# Designing a minibinder against a bacterial DUF3368 protein

The site on this bacterial DUF3368 domain-containing protein poses a problem of mixed chemistry. Its leucines offer nonpolar surface, but they lie among arginines and acidic side chains, so a binder must cover a greasy patch while accommodating both kinds of charge.

Target sequence: MVVVFDSSPWIFLSKLGLIEQAIGLFDKVFLPSSVEDEIFVRRDEAFDALRKLQTTQRIEVVSAKSSRLVNALGRRLGRGESEAIVIALEKDADVVVLDDHTARSEAMRLGLQVKGTLGIIRRLKELGEFEGDLRELYGRLREIGFRVKEKLFWQIFSE

Starting 72-residue binder: QEEEEDEDEDDKFLRQIAVLYRLRREYKKAVKKAKSEKEREELREYYKKRFEKLIEEFGEEVLEAIVDLLFQ

Modelled complex:
Amino acid sequence: MVVVFDSSPWIFLSKLGLIEQAIGLFDKVFLPSSVEDEIFVRRDEAFDALRKLQTTQRIEVVSAKSSRLVNALGRRLGRGESEAIVIALEKDADVVVLDDHTARSEAMRLGLQVKGTLGIIRRLKELGEFEGDLRELYGRLREIGFRVKEKLFWQIFSE
Amino acid sequence: QEEEEDEDEDDKFLRQIAVLYRLRREYKKAVKKAKSEKEREELREYYKKRFEKLIEEFGEEVLEAIVDLLFQ
């Protein structure tokens, strides 16, 4: 399975200590170069994780080739999100991981399969790779700045 | 007006790309289900005609973008 990550899911999964397990769900991980740049200025868990994991052959940092597509999406989306979507199209990725509502909607309109940070964690839980308490997870998400309505959080994990 | 016109052209472009990308995925799914080389050849000709018709309608700018997406 081939995936493209935006900065938000990379950052939050790193802060939760789940990024290694998350990339383990996939055979190949693409990261936009703009997202790499964004992560490198943070000097936190996301930066440390990227430095460590970038030495594997599983992760590849790439740039989008179609500037026309990036520019067209950029009117509504951030640079990282636009590049992630375009790279997903160019690489025929199975999944693109995006948290922003507008970015997810645009990706779905283009025919891409989309997951968010919480969707990745739910998959890890289904596979036994995440066994943490969900109430503690919700508290941790708030603490690290991941915004999600509590009702939506419980709906995602009630299945 | 100039800003509004640019957005309309970008929206049109993205819709056209979405149509062609969805058609490509439909083709890949159909070929995966095919049980014979004759059936795969029939699918190739069917989808080739559909792609050509849409690209003729959409124009060369869209063709250039989709060629990059299709040939990886």

All structures and binding outcomes here are computational predictions from a model, and none was measured. Each candidate was made from the running best and compared with it. Replacements always refer to the binder.

## Helix 2 and the leucine patch

E9Q+A18G was favored by the calculation and became the running best. Binder Gln9, like the glutamate before it, only grazed target Arg68. Glycine gave up most of the alanine's contact with target Leu110, while binder Arg22 gained contact with target Gly111. Losing the methyl group may have let the helix settle closer, though neither replacement was tested alone.

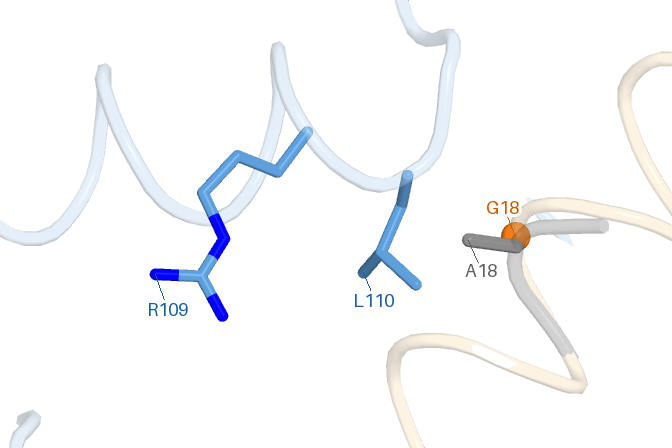
A18G near target Arg109 and Leu110, with the old side chain gray, the new one orange and target residues blue. In every panel, a dashed line is a polar contact in that particular model; a bond that most other predictions lack is treated as absent in the text.

Predicted affinity was lower for R15E+Y21I+L69A. Binder Tyr21 had lain against target Leu89, Gly111 and Leu112 and hydrogen-bonded to Asp92; isoleucine kept only Leu89. Binder Ala69 hardly reached the surface that leucine had covered. These losses apparently outweighed a new salt bridge from binder Glu15 to target Arg109.

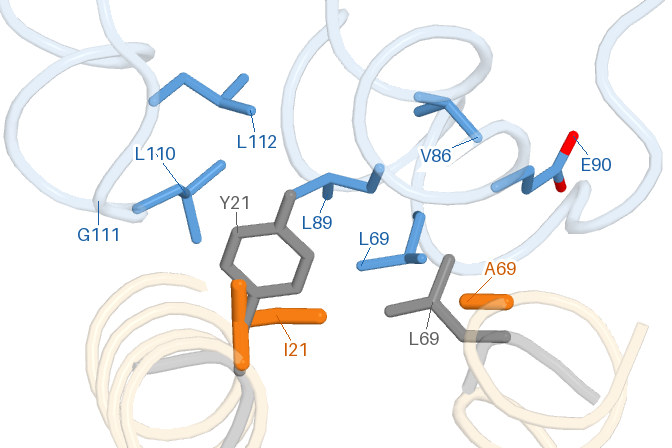
Y21I and L69A beside target Leu69, Leu89, Glu90 and Leu112.

F13V+G18W was strongly disfavored by the calculation. No reliable binding arrangement emerged. Valine would shorten the binder's reach toward target Arg68 and Leu69, and tryptophan might crowd target Leu110.

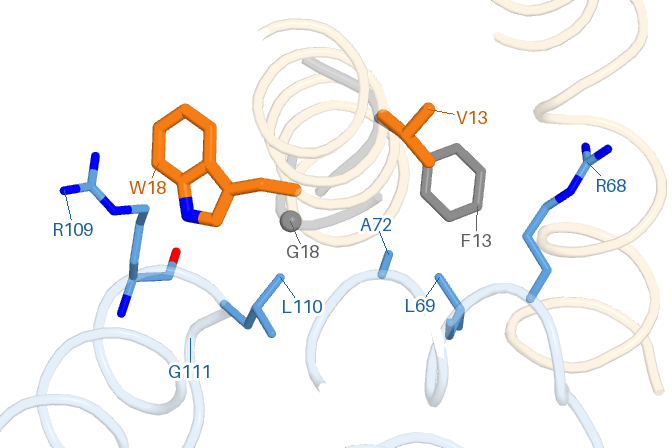
G18W and F13V with target Arg68, Leu69 and Leu110.

F13S+Y21S+R24Y was computed to be highly unfavorable, and its placement was uncertain. Two aromatic rings that rested on the target had become small polar groups, a loss that tyrosine at the binder's peripheral position 24 presumably could not repay.

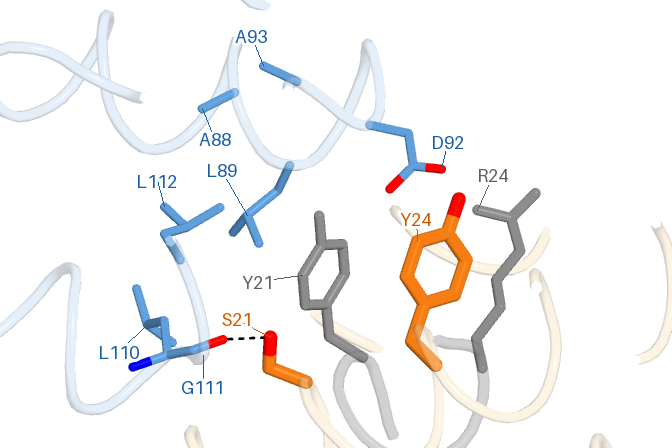
Y21S and R24Y near target Leu89, Asp92 and Leu112.

With F13S+R22H, predicted affinity was far lower, and the model could not settle on a complex. Besides losing its Phe13 ring, the binder exchanged the arginine that hydrogen-bonded to the target's Arg109 backbone for a shorter histidine.

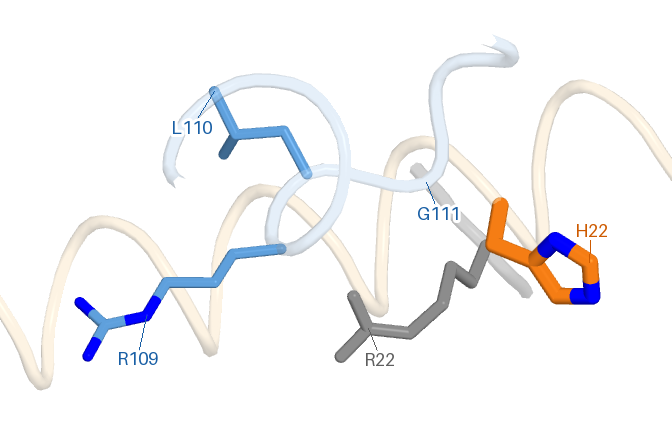
R22H beside target Arg109, Leu110 and Gly111.

The calculation strongly disfavored L14E+Y21K+L69R and gave no trustworthy bound structure. All three replacements put charge where the binder had covered target leucines, including Leu73 and Leu89. Stripping water from those charges would probably be costly.

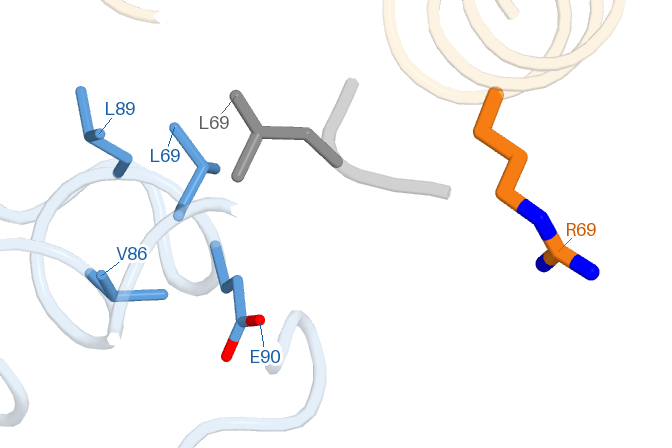
L69R, laid onto the earlier design's pose, near target Leu69, Leu89 and Glu90.

## The charged borders and adjoining leucines

Predicted affinity was much lower for D10Q+L14F+K28D. Binder Gln10 hydrogen-bonded to the target's Ala72 backbone but surrendered the aspartate's salt bridges to Arg68 and Arg75. Binder Phe14 kept target Ala72 and Leu73 but lost Leu110, and binder Asp28 faced target Asp92 with like charge. The damage could not be assigned to any one change.

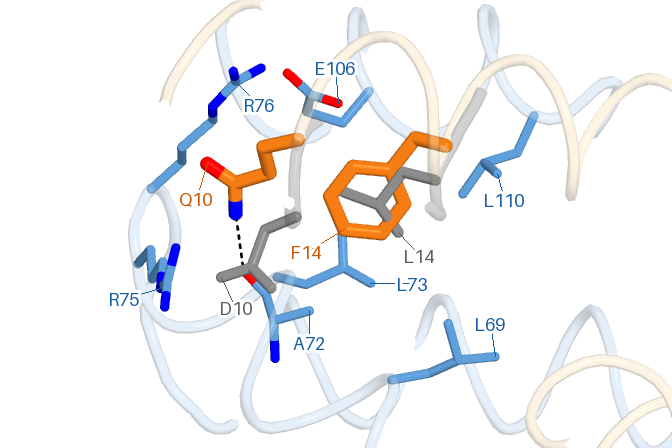
L14F and D10Q among target Ala72, Leu73, Arg75 and Leu110.

G18R+L69F was computed to be unfavorable. Binder Arg18 reached the target's Arg109 backbone, but binder Arg22 lost its bond there and binder Tyr21 lost its bond to target Asp92. Binder Phe69 retained target Leu89 and Glu90 without Leu69. The added bulk may have displaced established contacts.

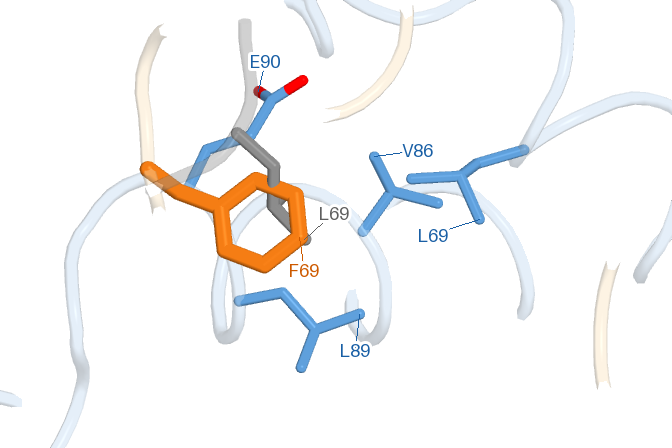
L69F beside target Leu69, Leu89 and Glu90.

D6Y+D10L+R25S was disfavored by the calculation. Binder Tyr6 hydrogen-bonded to target Arg75, and binder Leu10 lay against target Ala72, Arg75 and Arg76. However, the salt bridges from binder positions 10 and 25 vanished, and binder Phe13 shifted off target Arg68 and Leu69. New salt bridges elsewhere apparently did not compensate.

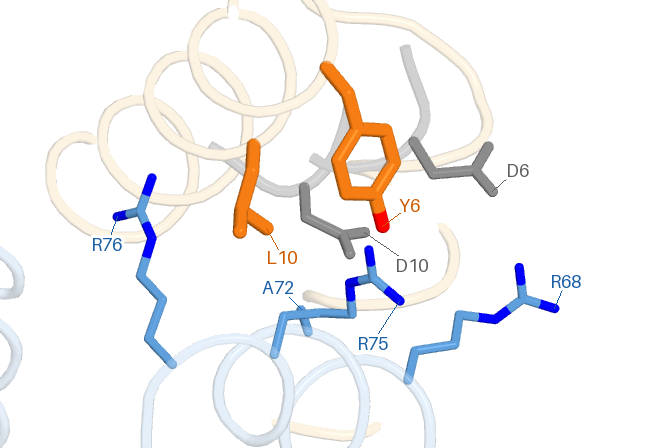
D10L and D6Y with target Arg68, Ala72, Arg75 and Arg76.

For D6S+F13N+Y21Q, predicted affinity was lower. Binder Ser6 made no lasting contact, and binder Asn13 only brushed target Arg68. Binder Gln21 met target Leu89, Leu110 and Gly111 but missed Leu112 and the Asp92 hydrogen bond. The amides seemed poor substitutes for broad rings.

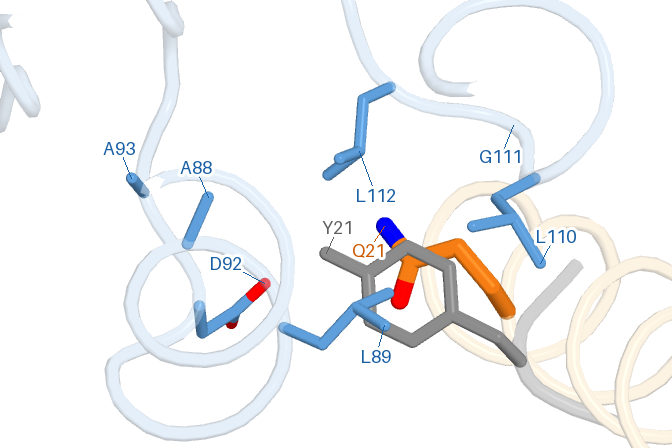
Y21Q near target Leu89, Asp92, Gly111 and Leu112.

D11Q+K28E+L69I was computed to be favorable and became the running best. Binder Gln11 gave up a salt bridge to target Arg76, and binder Glu28 replaced attraction to target Asp92 with like charge. Binder Ile69 kept target Leu89 and Glu90 but lost Leu69. Isoleucine's shape may have suited this spot, but the contacts did not explain the gain.

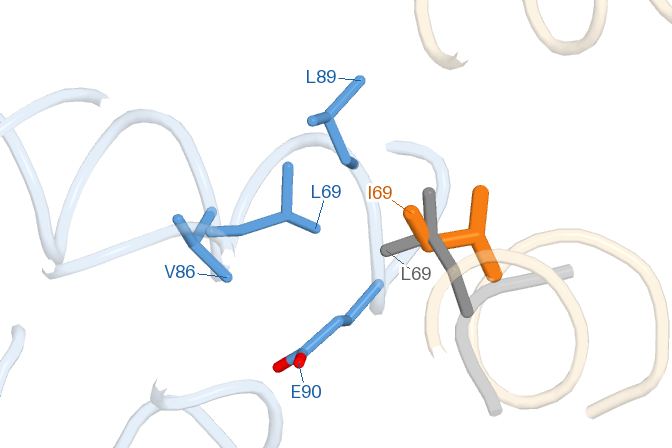
L69I beside target Leu69, Leu89 and Glu90.

L14W+Q72Y gave far lower predicted affinity and no dependable complex. Binder Gln72 had been marginal, whereas binder Leu14 sat against target Ala72 and Leu73, making an oversized tryptophan there the likelier cause.

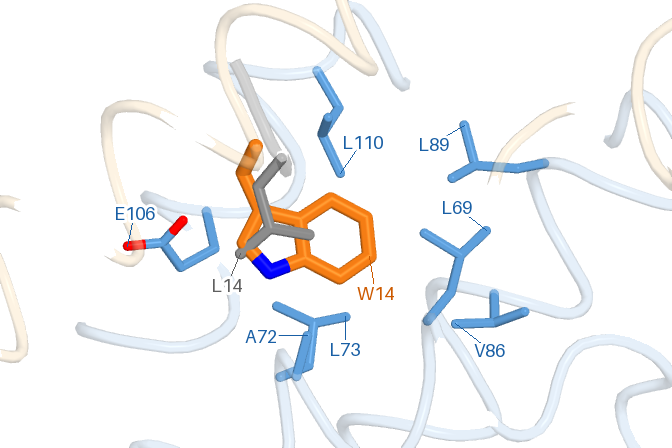
L14W among target Ala72, Leu73 and Leu110.

E3T+R25N left predicted affinity essentially unchanged and was not kept. Binder position 3 remained at the fringe of target Arg75. Binder Asn25 lost the arginine's salt bridge to target Asp92 and its bond to the Ala93 backbone, suggesting that these were dispensable here.

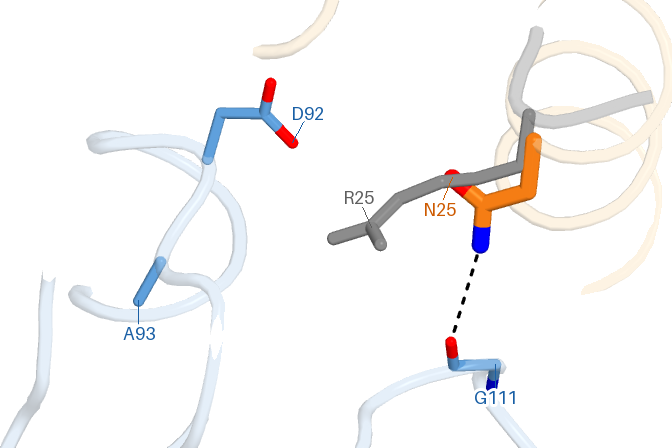
R25N near target Asp92, Ala93 and Gly111.

The calculation disfavored E3I+D10V+E61K. Binder Ile3 had no stable contact. Binder Val10 still touched target Ala72 and Arg75 but could form no salt bridges, and binder Lys61 placed positive charge by target Arg68. Binder Glu7 and Glu64 picked up these arginines, seemingly without making up the difference.

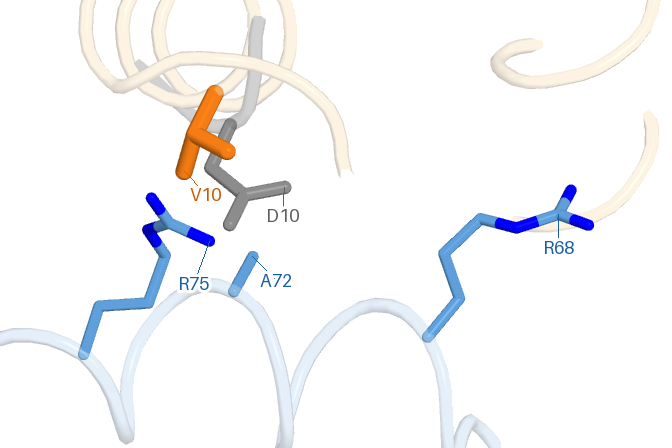
D10V with target Arg68, Ala72 and Arg75.

Q11P+R25V+Q72E was computed to be very unfavorable. Binder Glu72 gained a salt bridge to target Lys65, while binder Pro11 and Val25 made no sustained contact. Proline and valine both suit helices poorly, so helix 2 may have been destabilized, a cost the contacts alone would not reveal.

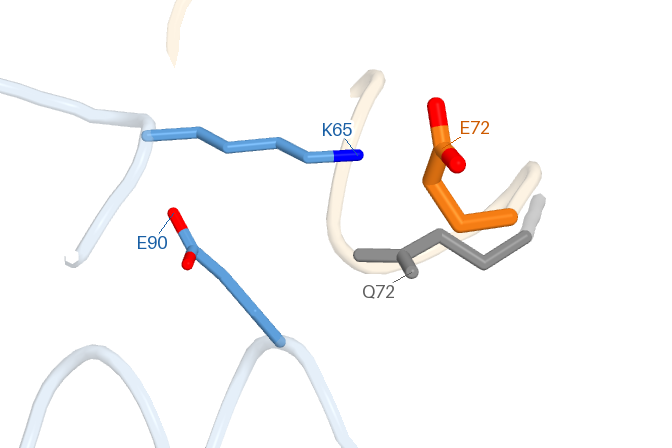
Q72E near target Lys65 and Glu90.

## Helix 4 and its neighbors on helix 2

Predicted affinity was far lower with I17L+Y21M+E61Y. Binder Leu17 added target Leu110 to its Leu69 contact, but binder Met21 retained only target Leu89. Binder Tyr61 hydrogen-bonded to target Arg68, which lost its salt bridges to binder positions 10 and 61. Reduced coverage and weaker charge pairing could both have contributed.

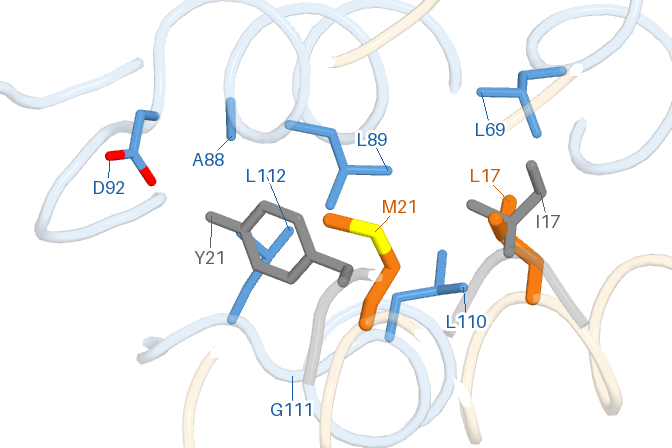
Y21M and I17L with target Leu69, Leu89, Asp92 and Leu110.

G18V+A65S+I69H was heavily disfavored by the calculation. Binder Val18 pressed against target Leu110 and binder Ser65 hydrogen-bonded to target Ser66, but binder His69 lost target Leu89. Binder Tyr21 also lost target Asp92 and Leu112. Its Asp92 bond had likewise disappeared in the candidate carrying G18R, hinting that bulk at position 18 disturbed the neighboring turn.

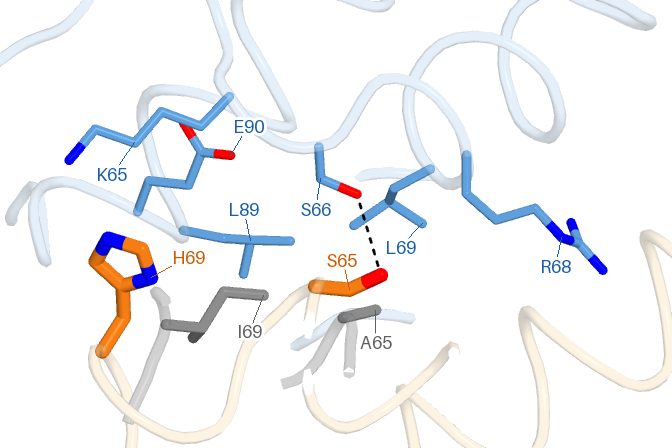
I69H and A65S near target Ser66, Leu69, Leu89 and Glu90.

Predicted affinity was higher for E28K+E61D+D68H, which became the running best. Binder Lys28 restored the salt bridge to target Asp92, and binder Asp61 preserved the one to target Arg68. Binder His68 nestled against target Lys65, Ser66 and Glu90, where aspartate had made little contact, and binder Glu64 gained a hydrogen bond to target Ser66. Wider coverage and relief of repulsion plausibly both helped.

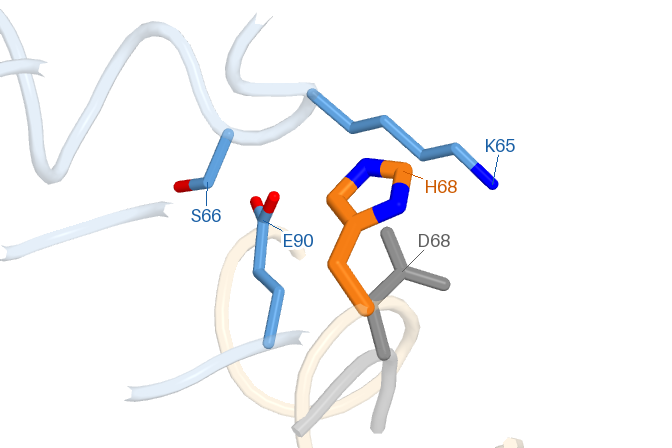
D68H beside target Lys65, Ser66 and Glu90.

R24K+Q72L was computed to be about neutral and was not kept. Binder Lys24 skimmed target Leu89 and Asp92 as arginine had, and binder Leu72 lost only a faint contact with target Glu90.

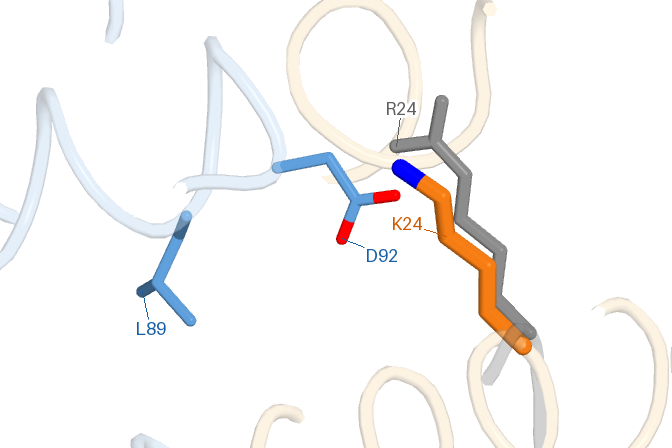
R24K near target Leu89 and Asp92.

## The assembled interface

The overall best carried E9Q+D11Q+A18G+E61D+D68H+L69I, with binder Lys28 changed and then restored. Its predicted affinity was far higher than the starting design's, and its interface was modelled with confidence.

Final binder: QEEEEDEDQDQKFLRQIGVLYRLRREYKKAVKKAKSEKEREELREYYKKRFEKLIEEFGEDVLEAIVHILFQ

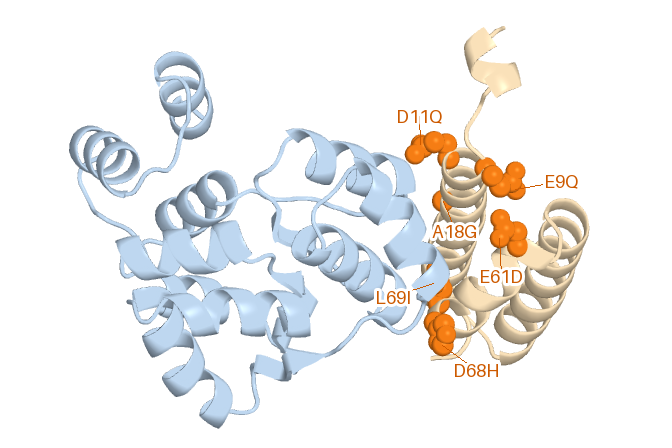
The final complex, with the target pale blue, the binder pale orange and side chains that differ from the start as orange spheres.

Because replacements came in groups, the preferences at single positions remained inferences. At the center, the predictions favored binder Phe13 over target Arg68, Leu69 and Ala72, Leu14 against target Leu73 and Leu110, and Ile17 on target Leu69. They also favored binder Tyr21, whose ring covered target Leu89, Gly111 and Leu112 and whose hydroxyl could pair with Asp92. Binder position 18 did best with glycine, and position 69 with a medium-sized aliphatic side chain against target Leu89.

Around that center, the predictions favored acids at binder position 10, facing target Arg68 and Arg75, and position 61, facing Arg68. Binder Arg22 on the target's Arg109 backbone and His68 by target Lys65, Ser66 and Glu90 completed the border. Lysine at binder position 28 suited target Asp92, although a favored candidate had tolerated glutamate there. Binder positions 3, 24, 25 and 72 each accepted a replacement with little computed effect.

The calculation disfavored candidates that removed the binder's Phe13 or Tyr21 rings, put charge or large rings at positions 14 and 69, added bulk at position 18, neutralized Asp10 or placed proline in helix 2. New polar contacts at the edge did not rescue predicted affinity when the central fit was lost.